# A Minibinder on the Sheet Edge of an Acylphosphatase-like Protein

We began with this 93-residue minibinder: SSRRRERRSRRVVTVRLRRYRVTAVEEVEDGRRILEMVVETRRGPVAIINENNGGGRLPDDRELARLQRAFVRTRSNREAERILDRIFEVMSR

It sat against an acylphosphatase-like domain-containing protein from Candidatus Nomurabacteria: MLRRIESGISAKSLEPSYLSWVKSCAVQLGLKGVAFIKSDGSVKVIAEGEDKNLTVFAKKIGKYNFLSPLENFYVKWEETIGEFKEFAVTTGQ

Every structure and binding outcome here was a prediction, with no laboratory measurement behind it.

The binder's fourth strand ran antiparallel to a target strand, with binder Val46, Ile48, Asn50 and Asn52 pairing backbone to backbone with target Trp77, Val75, Phe73 and Glu71, respectively. From the binder's helices, Leu64 and Met91 joined the strand's Ile49 around target Tyr74. This design was our first reference, the best so far against which edits were judged.

## The paired strand and its neighbouring helices

Trial 1 combined P45W+F88K. Binder Pro45 had rested on target Trp77, while binder Phe88 grazed target Lys76. With these edits in the binder, predicted affinity fell sharply. No reliable pose emerged. Tryptophan may have crowded the strand's entrance, or lysine may have disturbed the helix's hydrophobic packing.

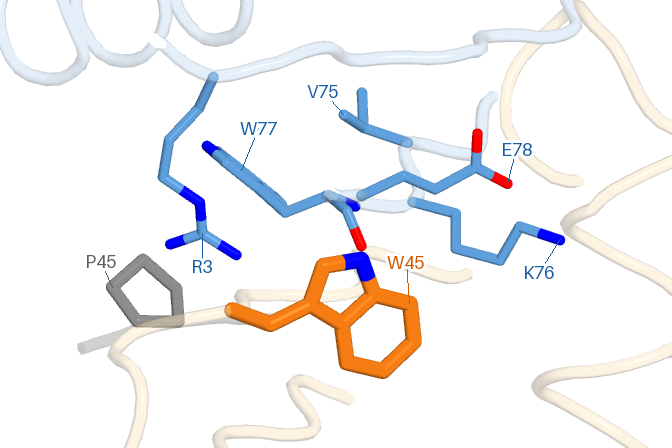
P45W overlaid on the earlier pose, with the old side chain gray, the new one orange, and target residues including Arg3 and Trp77 blue. Here and below, any dashes link polar atoms that lie close in one sampled model; the text goes by what most predictions agree on, which may be fewer bonds.

Trial 2 was R43L+M91Y. Binder Arg43 had no regular partner, whereas Met91 lay against target Tyr74 and Lys76, its backbone bonded to the tyrosine. Versus the reference, the variant was predicted to bind far worse. Its placement was uncertain. Perhaps a rigid ring fitted poorly where flexible methionine had sat, though either edit could have been responsible.

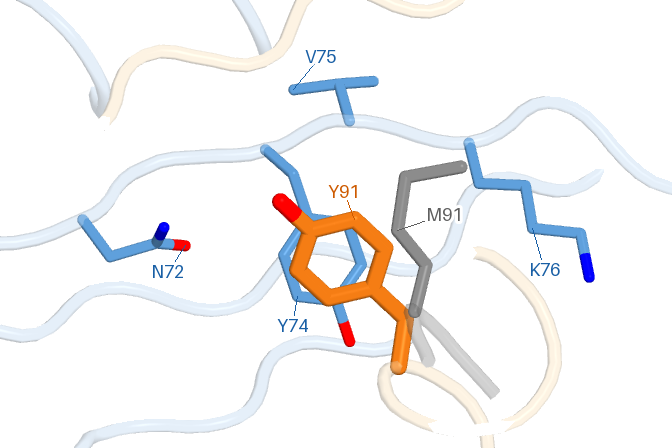
M91Y beside target Asn72, Tyr74, Val75 and Lys76.

Trial 3 brought I48M+D61F. Binder Ile48 had paired with target Val75 and touched Trp77; binder Asp61 hydrogen-bonded to target Ser10 and Asn72. The modelled interaction benefited, and this became the reference. Met48 kept the old contacts and reached target Ala58, Lys59 and Phe73. Phe61 spread across target Gly8, Ile9, Ser10, Ser42, Asn72 and Tyr74. Burying more surface plausibly helped, through either edit or both.

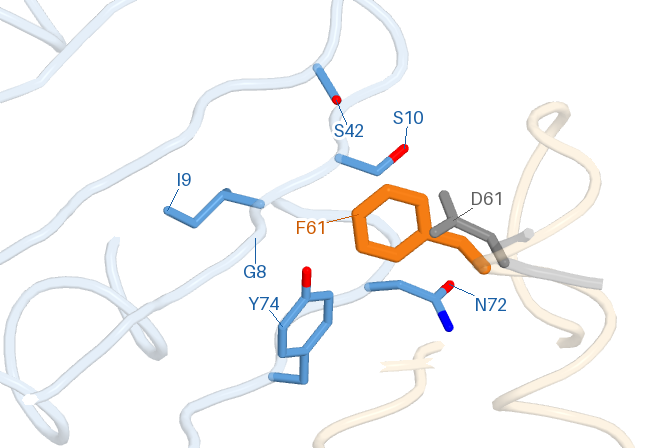
D61F with target Gly8, Ile9, Ser10, Ser42, Asn72 and Tyr74.

In trial 4, V46D+G56N replaced the backbone partner of target Trp77 and a loop glycine that brushed target Glu71 and Asn72. Once these went in, computed affinity dropped steeply, leaving no dependable pose. Aspartate favors strands much less than valine does, which may have loosened the pairing.

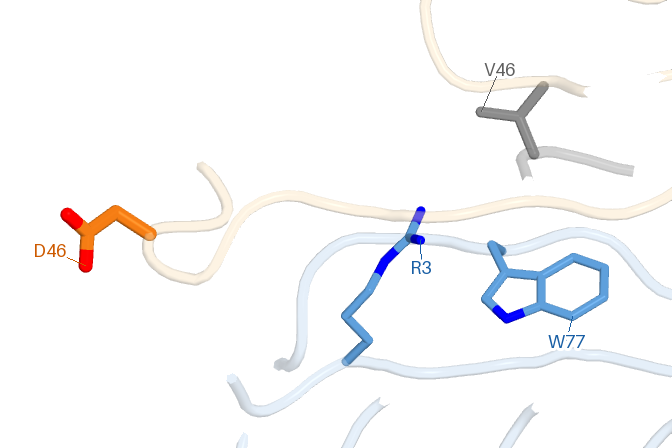
V46D overlaid on the earlier pose, near target Arg3 and Trp77.

Trial 5 was M48I+R93Q. Binder Met48 had the broad contacts we just saw, and Arg93 had no lasting ones. Against the reference, this variant was predicted to bind better, and both edits were carried forward. Ile48 leaned on target Val75 and Trp77, the binder's Gly56 backbone bonded to target Asn72, and binder Gln93 found no regular partner. Methionine's reach was evidently dispensable; branched isoleucine may have steadied the strand, although the edits were not separated.

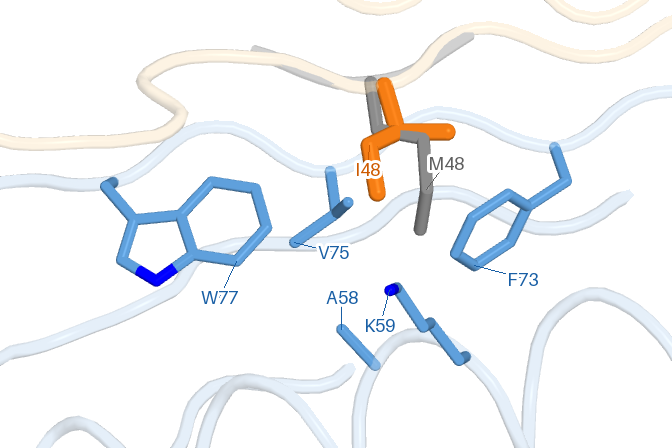
M48I among target Ala58, Lys59, Phe73, Val75 and Trp77.

Trial 6, A47H+E51R, changed two lightly engaged binder residues: Ala47, near target Val75 to Trp77, and Glu51, near target Glu71 and Asn72. The predicted interaction suffered badly. His47 now paired with target Val75, Arg51 with target Glu71, and binder Pro45 with target Trp77. The strand had slipped by one residue, possibly because the larger side chains suited the original alignment poorly.

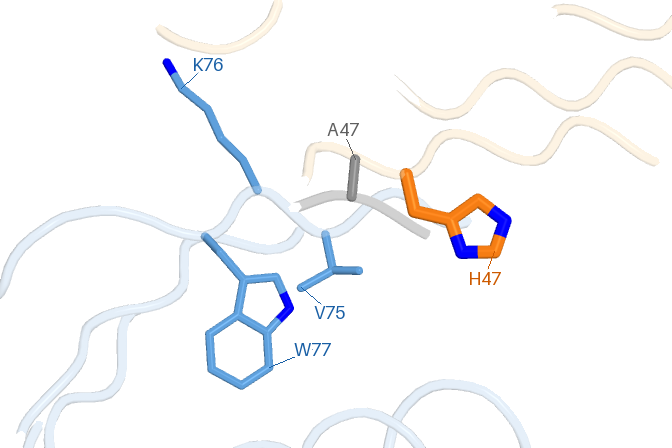
A47H alongside target Val75, Lys76 and Trp77.

## Around target Tyr74, Lys76 and Trp77

Trial 7 introduced R43S+S92A. Binder Arg43 had skimmed target Met1, and binder Ser92 hydrogen-bonded to target Lys76. With both edits in place, expected affinity roughly held, and the reference stayed. Ser43 had no persistent contact and Ala92 only grazed the lysine, suggesting that the hydrogen bond was worth little.

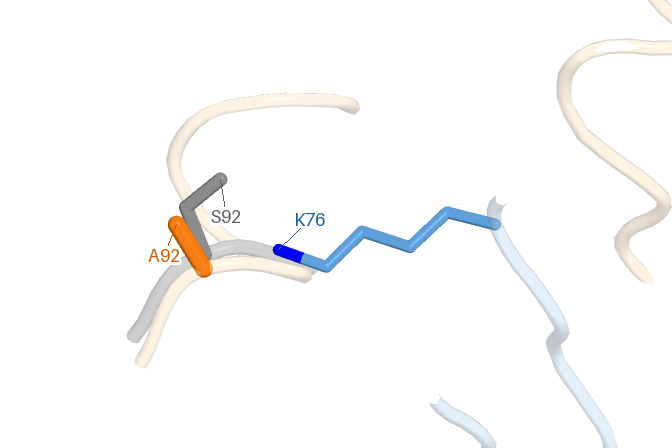
S92A next to target Lys76.

Trial 8, A47K+I49T, replaced the alanine near target Lys76 and the isoleucine resting on target Tyr74. Compared with the reference, it was predicted to bind much worse, and no trustworthy pose was found. The new lysine might have repelled the target's, while smaller, polar threonine would cover the tyrosine less well.

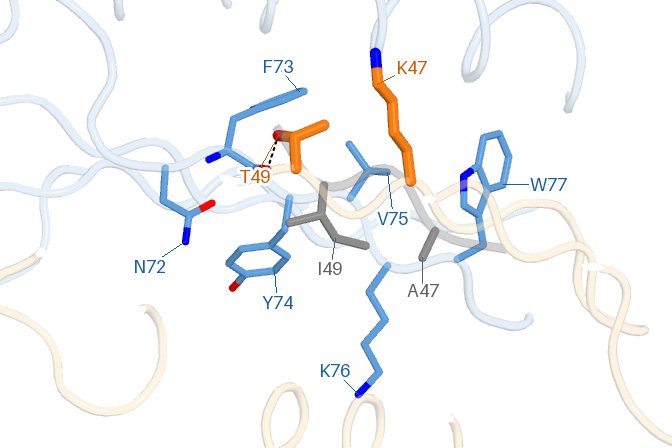
A47K+I49T along target Asn72 through Trp77.

Trial 9 was P45I+V72I. Binder Pro45 had leaned on target Trp77, while binder Val72 had no consistent target contact. The modelled interaction was essentially unaffected, and neither edit was kept. Ile45 still met the tryptophan and Ile72 remained unengaged, so another modest hydrophobic residue seemed able to do proline's job.

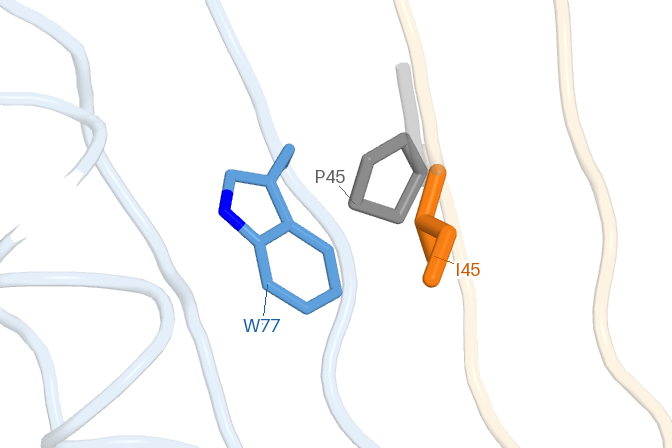
P45I beside target Trp77.

Trial 10, V46D+G55S, again replaced the partner of target Trp77, now together with a glycine lightly touching target Glu71 and Asn72. When these entered the binder, predicted affinity plunged, with no convincing placement. The repeat strengthened the suspicion that aspartate disrupted the strand, although V46D was never tried alone.

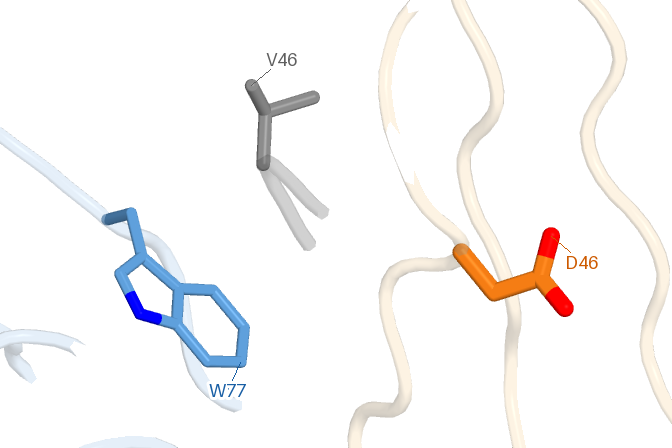
V46D overlaid on the earlier pose, beside target Trp77.

Trial 11 made R57S+S92D. Binder Arg57 had no stable partner in the reference, and Ser92 bonded to target Lys76. Versus the reference, computed binding was weaker. Ser57 stayed free, while Asp92 formed a salt bridge with target Lys76 but also approached target Glu78. Repulsion between the acids may have outweighed the attraction, a reminder to check a salt bridge's neighbours.

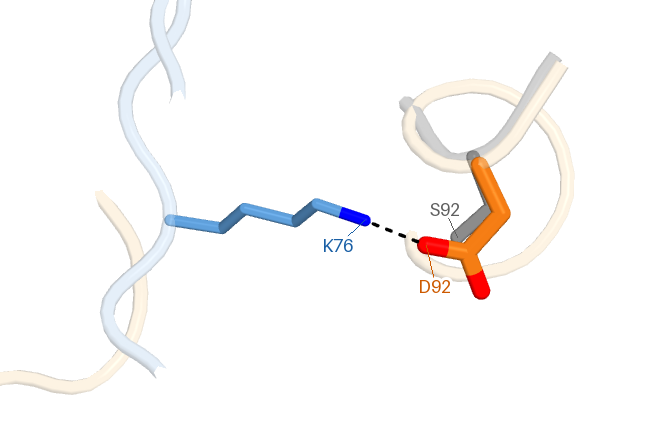
S92D with target Lys76.

Trial 12, I49R+L64I, changed two binder residues that both pressed on target Tyr74. The predicted interaction suffered greatly. The pose shifted: Arg49 paired with target Phe73 and bonded to the backbone of target Leu70 and Glu71, while binder Ile64 lost contact. The strand had slipped again, perhaps because the hydrophobic cover on the tyrosine had helped hold it in register.

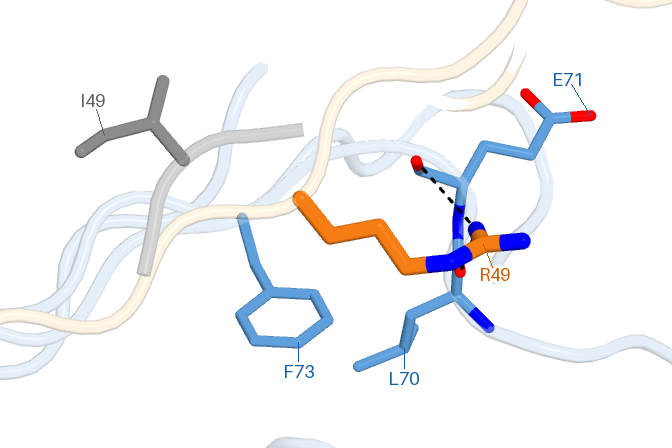
I49R with the old binder overlaid on the new pose, near target Leu70, Glu71 and Phe73.

## Along the target strand from Glu71 to Trp77

Trial 13 was E51S+R57I. Binder Glu51 had brushed target Glu71 and Asn72, and binder Arg57 was unengaged. With these substitutions, predicted affinity stayed about level, so the reference stood. Ser51 scarcely reached target Asn72 and Ile57 found no partner. Nearby hydrogen bonds rearranged, apparently without net gain.

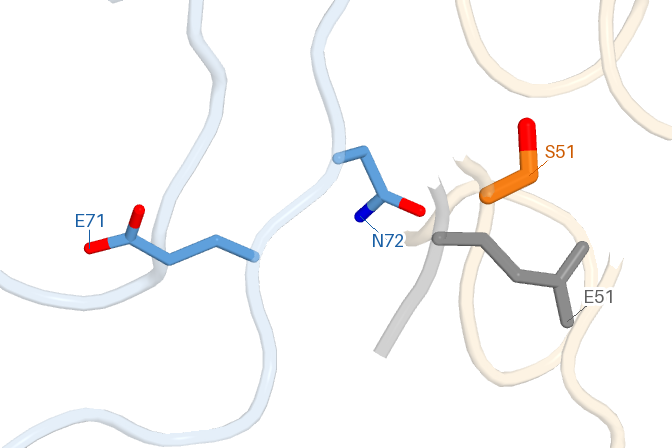
E51S near target Glu71 and Asn72.

Trial 14, P45W+A47D, replaced the proline on target Trp77 and the alanine skimming target Val75 to Trp77. Relative to the reference, it was expected to bind far worse, and its pose could not be settled. Both bulk at binder position 45 and charge at 47 had accompanied earlier losses, so either could have mattered.

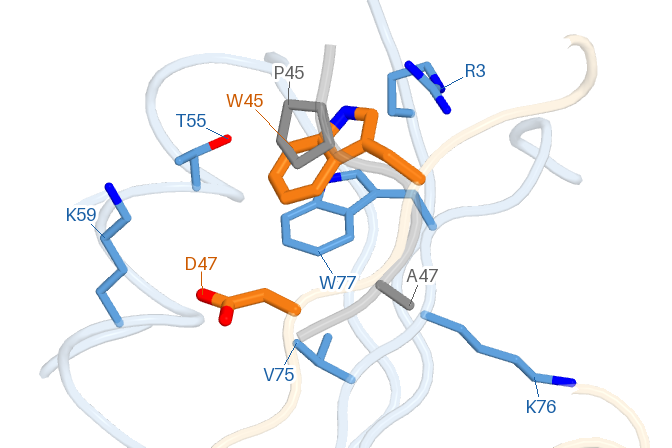
P45W+A47D overlaid on the earlier pose, with target residues including Val75, Lys76 and Trp77.

Trial 15 combined V38I+E51L. Binder Val38, on the third strand, had no regular target contact, and Glu51 lay lightly against target Glu71 and Asn72. The computed interaction benefited, giving us a new reference. Leu51 settled on target Asn72, which also bonded to the backbones of binder Asn52 and Gly55. Removing the acid had brought no net gain in trial 13, so leucine's packing seemed the likelier explanation. Binder Ile38 remained off the interface but might have helped internally.

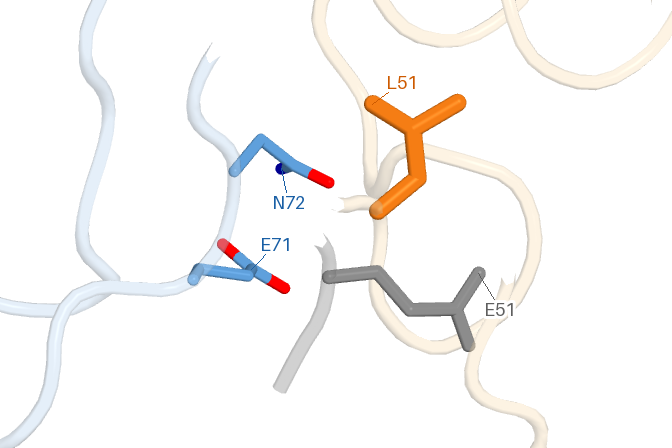
E51L near target Glu71 and Asn72.

Trial 16 made A47M+L51I. In this reference, binder Ala47 rested on target Lys76, and Leu51 on target Asn72. With the pair installed, predicted affinity fell a long way. Ile51 kept its contact, but Met47 no longer met the lysine. Binder Asp60 also lost a salt bridge to target Lys38, and binder Met91 changed hydrogen-bond partners. Extra bulk at position 47 may have nudged the helices.

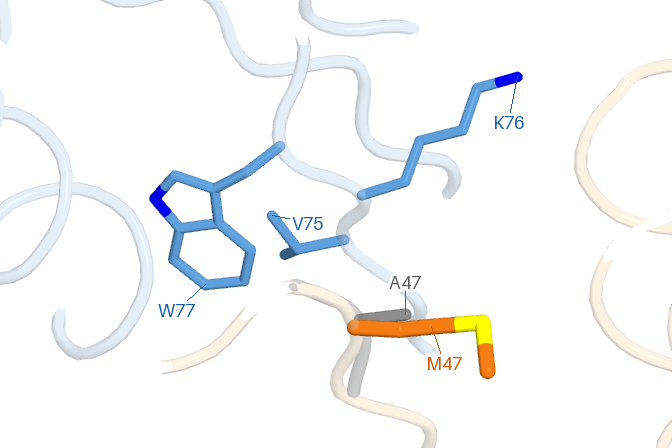
A47M beside target Val75, Lys76 and Trp77.

Trial 17, V46E+A47R, replaced the valine paired with target Trp77 and the alanine against target Lys76. Versus the reference, modelled binding was much weaker. Both new residues only grazed the target, the pairing with Trp77 disappeared, and binder Ile49 left target Tyr74. Long, charged side chains may have peeled this stretch away.

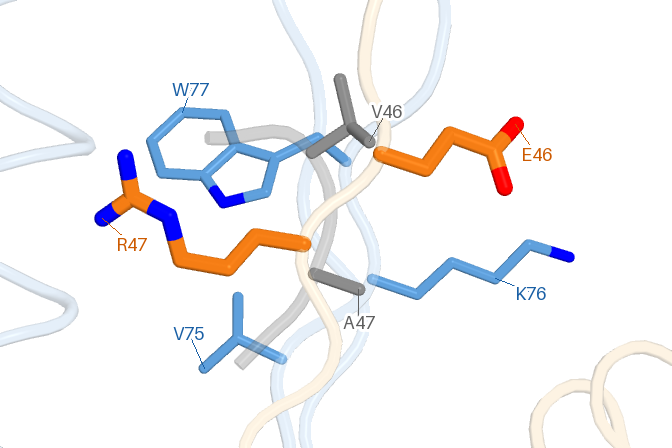
V46E+A47R along target Val75, Lys76 and Trp77.

## The whole interface

The best design came from trial 15 and was predicted to bind far better than the start. It carried V38I+E51L+D61F+R93Q: SSRRRERRSRRVVTVRLRRYRVTAVEEVEDGRRILEMIVETRRGPVAIINLNNGGGRLPDFRELARLQRAFVRTRSNREAERILDRIFEVMSQ

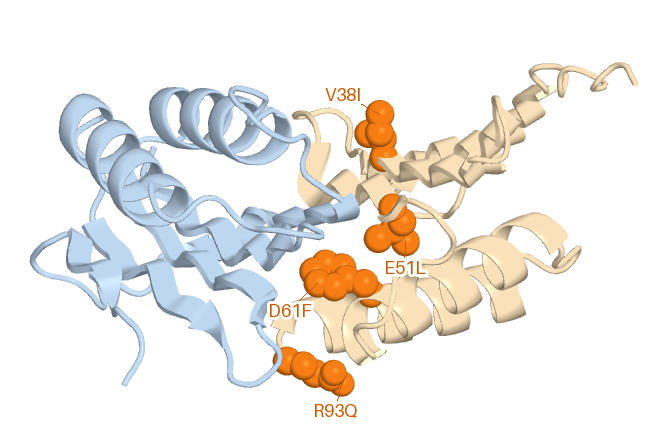
The final complex, with the target pale blue, the binder pale orange, and side chains that differ from the start as orange spheres.

So what did this target want? The predictions favored a strand held in register, with binder Val46, Ile48, Asn50 and Asn52 pairing along target Trp77 to Glu71. Between them, they favored small alanine at 47 against target Lys76, hydrophobic isoleucine at 49 on target Tyr74, and leucine at 51 on target Asn72.

From the helices, the favored design laid aromatic Phe61 across target Gly8 to Ser10 and kept hydrophobic Leu64 and Met91 around target Tyr74. Binder Asp60 formed a salt bridge with target Lys38, and the backbone of binder Gln93 bonded to target Lys38 and Lys44.

Because edits came in pairs, individual preferences remained inferences. Still, the predictions argued against acids at binder position 46, larger or charged residues at 47, polar or charged ones at 49, tryptophan at 45 and, more tentatively, tyrosine at 91 and aspartate at 92.